User: How can a binder cover a surface where greasy valine and leucine side chains lie among histidines, arginines and acidic groups? The target is a bacterial cold shock domain-containing protein, and the starting design is an 80-residue helical minibinder.

Target: MFDAVVVSFDEARGDGLLRDDRGRDYYFHCVHIADGTRLIDAGALVSARRAVGLRGRDEATDVVKL

Starting binder: SEATKEMEEILKEEEPKLSAVNLQVVKRYLGYLKKADQWIEETKNSGLSEEEKAKEIKTYENWQLFALEDVKEHIEYVNQ

A model of the two together, with the target as the first chain:
Amino acid sequence: MFDAVVVSFDEARGDGLLRDDRGRDYYFHCVHIADGTRLIDAGALVSARRAVGLRGRDEATDVVKL
Amino acid sequence: SEATKEMEEILKEEEPKLSAVNLQVVKRYLGYLKKADQWIEETKNSGLSEEEKAKEIKTYENWQLFALEDVKEHIEYVNQ
């Protein structure tokens, strides 16, 4: 698990970006928000798990709102 | 949904060809489509108006279509 902030969330796509404290961005989709909600505000603090995403990109799963 | 069935067919076709890591990624996205199928069903059974149901279901169907296309592009990328 790592700590991050939500940088952006696109409601039409249902996805967004997290940023860790080193400035690295991770793609996530709202299906991976652990409490089962489908929306999250930019600026929200979260913890998450790192995953390999499409085409080898950084992605996050198990997104927990702090 | 039709997107979920198409993704299942893609997974069957690609499973012998993909690396373990790429297979895990495709399976994770199939799980996403199945979760969206659950949300569609919940919306159909909700107390929302028919207009609100149609709007939410369309949103989930669009999310499924985006995910399906992203996986197709991924498979094209790894097969280069």

Expert: It has to bury the nonpolar patches while giving the polar groups either partners or access to water. The starting design uses helices 2 and 3 for this. All structures and binding effects here are computed and would need testing by experiment.

User: Up, down or flat: how does changing the binder by W39D affect binding?

Expert: Flat, as predicted. On helix 2, W39 rests against target C30, V31 and R38. Aspartate trades that packing for a salt bridge to R38, which loses its contacts with binder E42 and Y60. Gain and losses may cancel. The template, meaning the best design so far, remains the starting sequence.

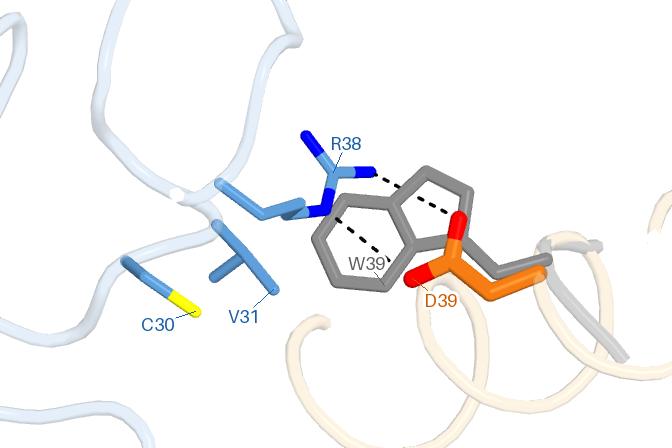
W39D beside target C30, V31 and R38, with the old side chain gray, the new one orange and target residues blue. Throughout, dashed lines are the polar contacts of just the one model drawn; only those that persist from model to model count as bonds in the text.

User: Tell me plainly whether R28E/Y60W/H74Y helps or harms.

Expert: It harms predicted binding. In the template, R28 on helix 2 touches target H32, hydrogen-bonds to the V52 backbone and pairs with E59. On helix 3, Y60 bonds to target R38, and H74 to the target R55 backbone. The variant cannot be placed reliably. Glutamate might repel target E59, but the changes cannot be judged separately.

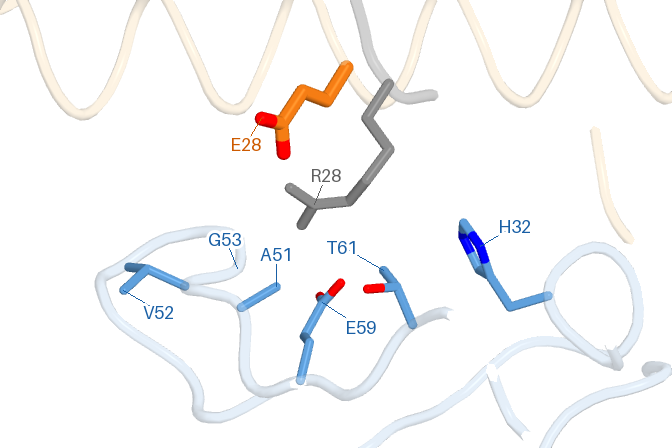
R28E near target H32, V52 and E59.

User: Any binding benefit from V26F/R28M/W39M?

Expert: None, it is a predicted liability. Binder V26, on helix 2, has no lasting target contact. Methionine cannot reproduce the salt bridge of binder R28 or the broad ring of W39, though with the variant's placement uncertain, either explanation is a guess.

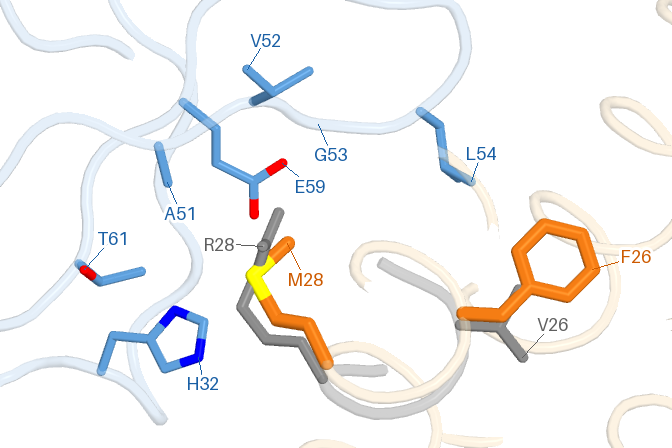
R28M and V26F near target H32, V52, L54 and E59.

User: Does D70S move binding up, down or neither?

Expert: Neither, in the model. D70 on helix 3 pairs with target R13 and lies against L54. Serine only grazes L54, and binder V25 loses its packing there too. That salt bridge appears dispensable.

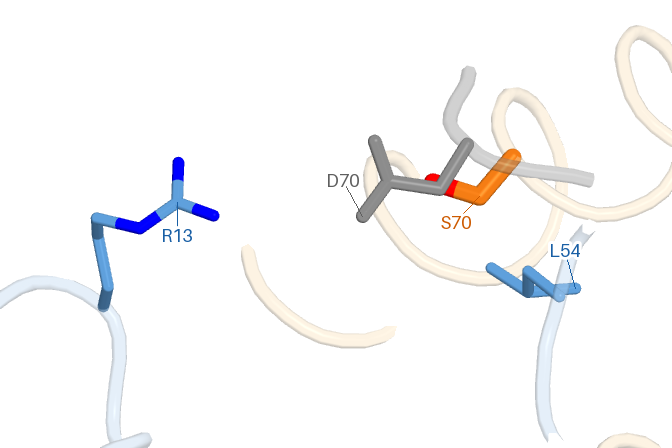
D70S with target R13 and L54.

User: Does E42Q help or harm?

Expert: Neither, really, by prediction. E42 on helix 2 forms a salt bridge with target R38, which neutral glutamine hardly reaches. Exposed charge pairs often gain little over contact with water, which may apply here.

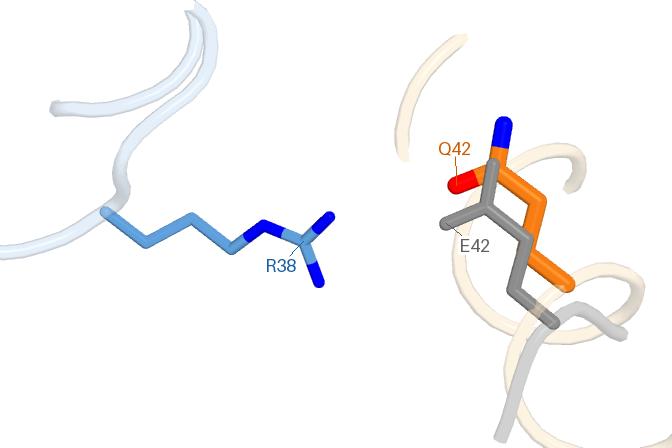
E42Q beside target R38.

User: Is anything gained from W63V?

Expert: No predicted benefit, no harm. W63 on helix 3 bonds to the target A12 backbone and covers R13, G14, H29 and C30. Valine only skims this patch. Binder F66 picks up target A12, binder R28 and D70 lose packing, and D70 nears the like charge of target D15. The contacts don't explain why these losses are tolerated.

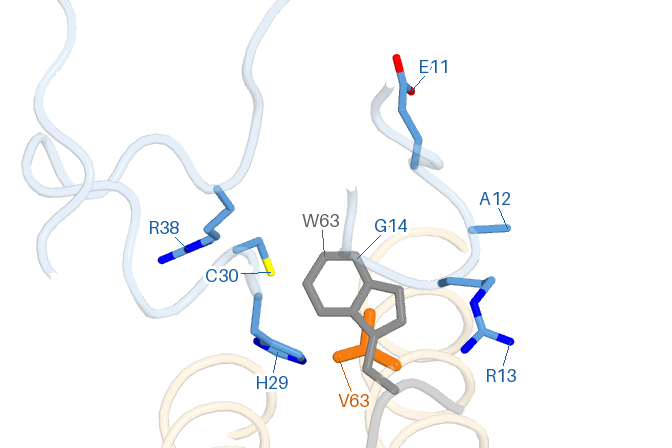
W63V among target A12, R13, G14, H29 and C30.

User: Up, down or flat for F66I?

Expert: The prediction is flat. F66 on helix 3 leans on target R13. Isoleucine scarcely meets it, and binder D70 loses its bridge to that arginine, suggesting that a close hold on R13 is optional.

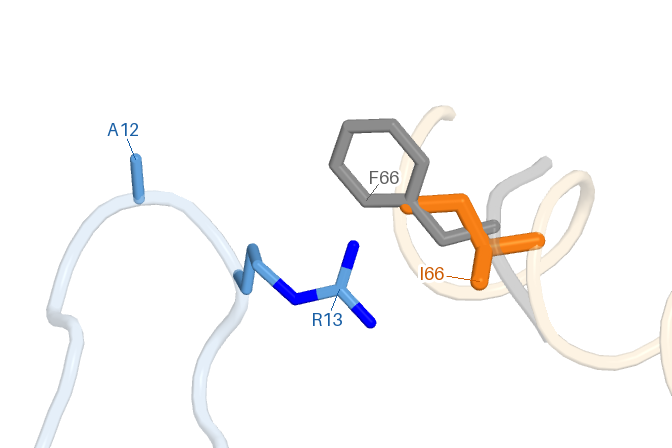
F66I with target A12 and R13.

User: Is E42D a help or a harm?

Expert: Neither is predicted. The shorter acid keeps the charge but loses steady contact with target R38. As with glutamine, the bridge seems to matter little.

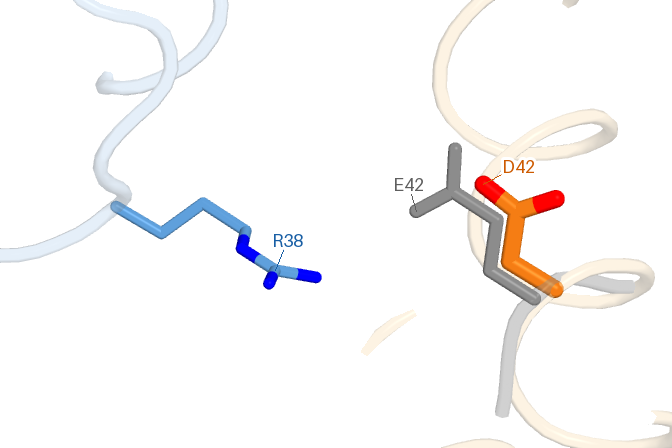
E42D beside target R38.

User: Any benefit from R28Y?

Expert: None, predicted binding falls. No dependable bound arrangement emerges, but tyrosine lacks the positive charge that pairs with target E59. This single change points to binder R28 itself as important.

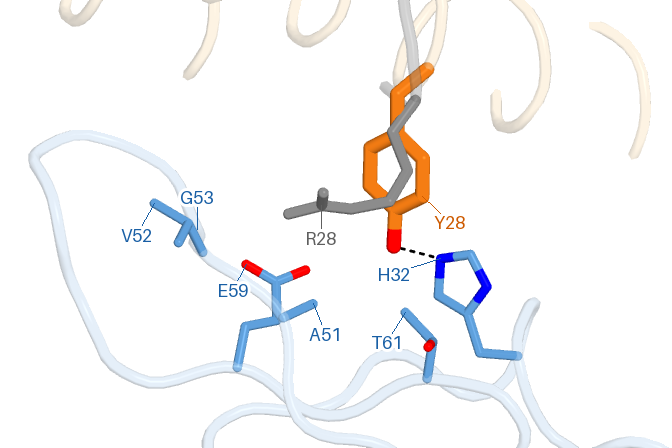
R28Y near target H32, V52 and E59.

User: Which way does Y77D move binding?

Expert: It stays level in the model. Y77 on helix 3 lies against target R55, and aspartate substitutes a salt bridge, while binder D70 slips off target L54. Arginine offers both a packing surface and a charge, so this may be an even trade.

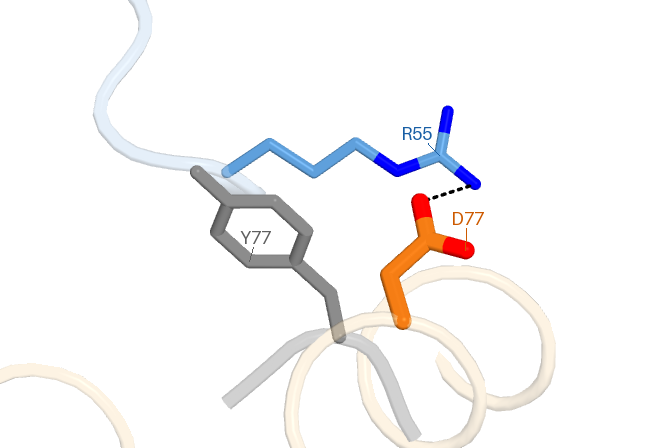
Y77D beside target R55.

User: Plainly, does Y29I/W39Q/Y60D help or harm?

Expert: It harms predicted binding greatly. Binder Y29, on helix 2, contacts target L54 and hydrogen-bonds to E59, while binder W39 and Y60 both meet target R38. Removing these rings together may strip away too much surface, but the variant has no trustworthy pose and no single change can be blamed.

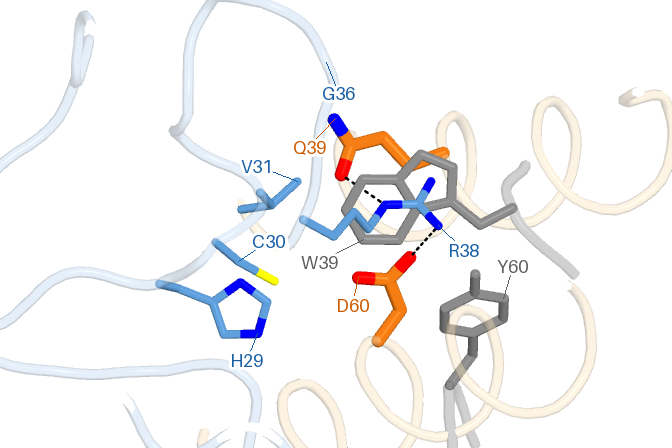
W39Q and Y60D near target C30, V31 and R38.

User: Any binding benefit from Y32D?

Expert: Yes, a predicted benefit. On helix 2, Y32 bonds to target H29 and packs against H29 and V31. Aspartate keeps the V31 contact and instead touches and hydrogen-bonds to target H32. A compact acceptor plausibly suits this histidine-lined spot. This variant becomes the template.

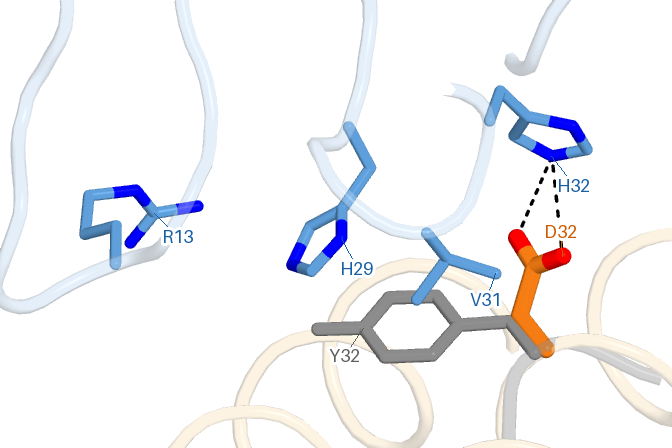
Y32D with target H29, V31 and H32.

User: Up, down or flat with A36W?

Expert: Up, by prediction. A36 on helix 2 makes no steady target contact, whereas tryptophan reaches target H29 and V31, probably filling unused space. Binder W39 gains packing against target C30, although binder V25, Y60 and F66 lose some of theirs. W36 joins D32 in the template.

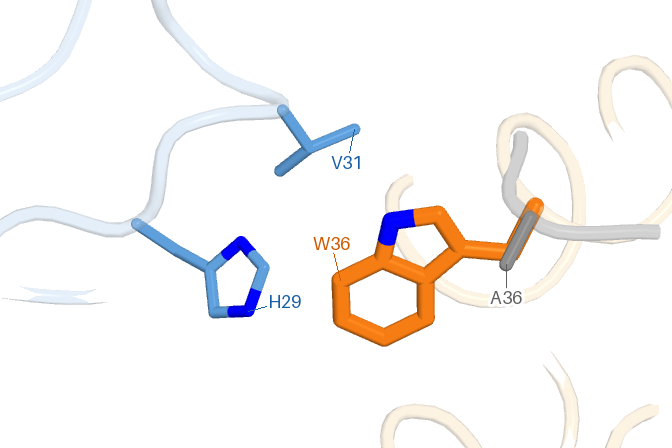
A36W with target H29 and V31.

User: On this template, does R28Y help or harm?

Expert: It harms modelled binding severely. Tyrosine bonds to target H32 and sits against H32 and T61, but the bond to the V52 backbone and the salt bridge to E59 are gone. The new contacts appear to be poor substitutes.

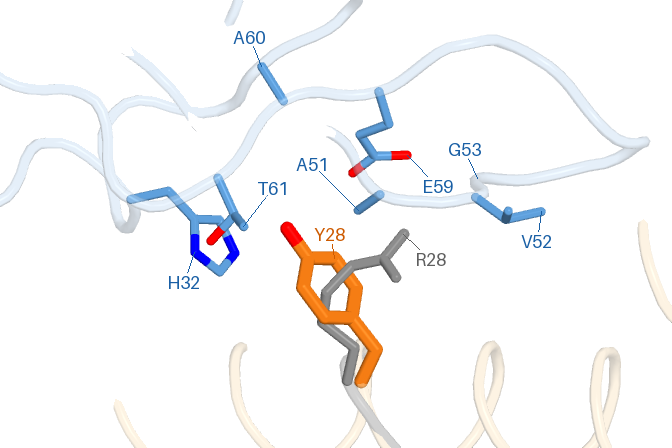
R28Y among target H32, V52, E59 and T61.

User: Does W36N bring any benefit?

Expert: None, it is a computed liability. Asparagine leaves target H29 and only brushes V31. Binder V25 and Y60 recover packing, and binder W63 shifts a backbone bond from target R13 to E11, apparently without making up for the missing ring. The template keeps W36.

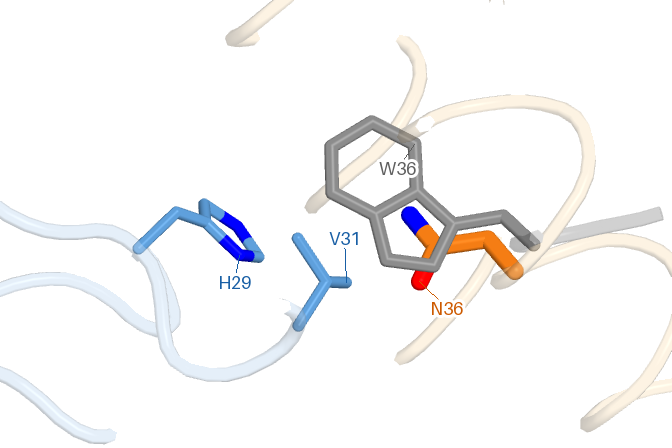
W36N with target H29 and V31.

User: Is binding up, down or flat with W63M?

Expert: Up, in the prediction. Methionine gives up tryptophan's bonds to the target A12 and R13 backbone and its contact with H29 and C30, settling along A12, R13 and G14. Binder Y29 now packs against target H29, binder D32 bonds to that histidine, and binder V25 regains target L54. A flexible chain may make room for these neighbors while covering a patch that valine, on the earlier template, only skims. M63 is carried forward.

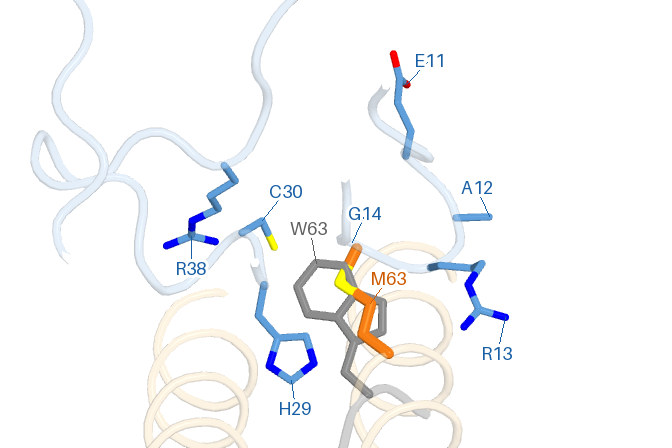
W63M among target A12, R13, G14, H29 and C30.

User: Does V21I help or harm?

Expert: Neither, really, as modelled. Both side chains on helix 2 just graze target V52, so the extra carbon seems to find nothing to bury. V21 stays.

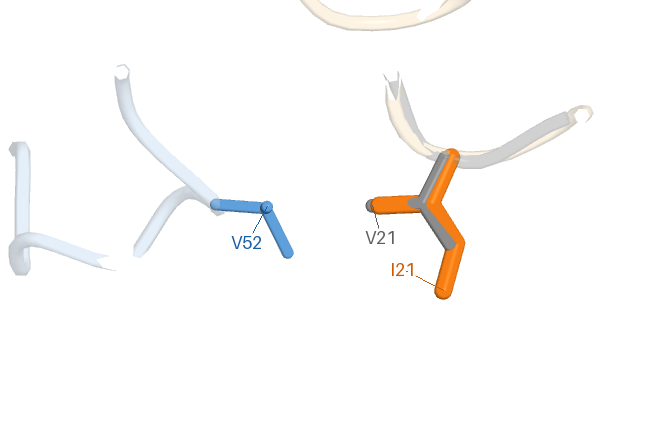
V21I beside target V52.

User: Any benefit from Q38E/E73Y/N79H?

Expert: Yes, a predicted benefit. On helix 3, E73 hardly meets target R55, whereas tyrosine lies against it. Binder D70 gains a salt bridge to R55, and binder R28 loses its packing with target H32. Binder positions 38, on helix 2, and 79, on helix 3, have no steady target contact before or after. Y73 is the most visible explanation, but it is not tested alone. All three enter the template.

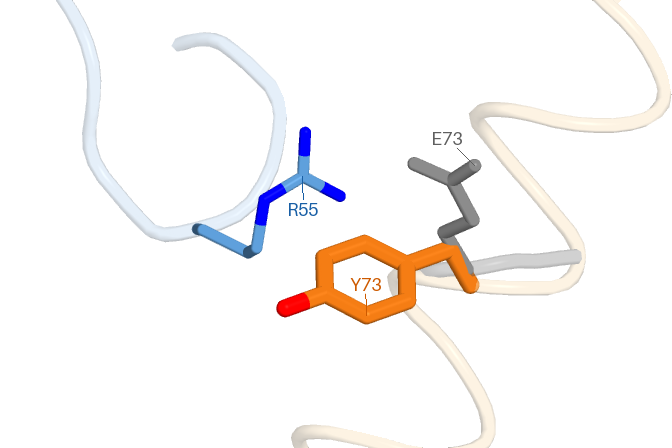
E73Y beside target R55.

User: Up, down or flat for R28K/Y60P/F66L?

Expert: Far down, by prediction, so the template stands. Lysine keeps the charge of binder R28 but not its forked hydrogen-bonding group. Proline cannot make tyrosine's bond to target R38 and may distort helix 3, and leucine removes the ring against target R13. Without a reliable pose, these remain possibilities.

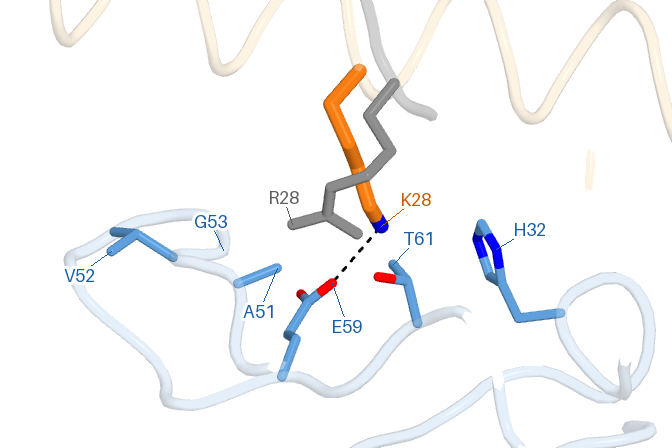
R28K near target H32, V52 and E59.

User: Which design comes out best overall?

Expert: The one carrying Y32D/A36W/Q38E/W63M/E73Y/N79H. It is predicted to bind far better than the start, and its interface is modelled with confidence.

Final binder: SEATKEMEEILKEEEPKLSAVNLQVVKRYLGDLKKWDEWIEETKNSGLSEEEKAKEIKTYENMQLFALEDVKYHIEYVHQ

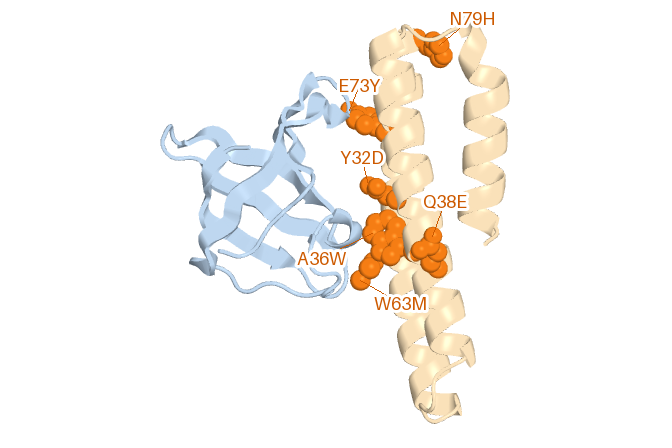
The final complex, with the target pale blue, the binder pale orange and side chains that differ from the start as orange spheres.

User: What does this target want from a binder?

Expert: On helix 2, the predictions favor arginine at 28 for target E59 and the V52 backbone, a small acceptor such as aspartate at 32 for the target histidines, and a large ring at 36 over target H29, C30 and V31. Binder V25, Y29 and W39 extend the packing. On helix 3, they favor flexible methionine at 63 along target R13 and G14. Binder Y73, H74 and Y77 surround target R55, though the evidence for each ring is weaker.

Single changes at binder positions 21, 39, 42, 66, 70 and 77 leave predicted binding about level, so adjusting their salt bridges or light contacts seems to offer little. The predictions argue against replacing R28, putting a small polar residue at 36, or removing the rings at 29, 39 and 60 together.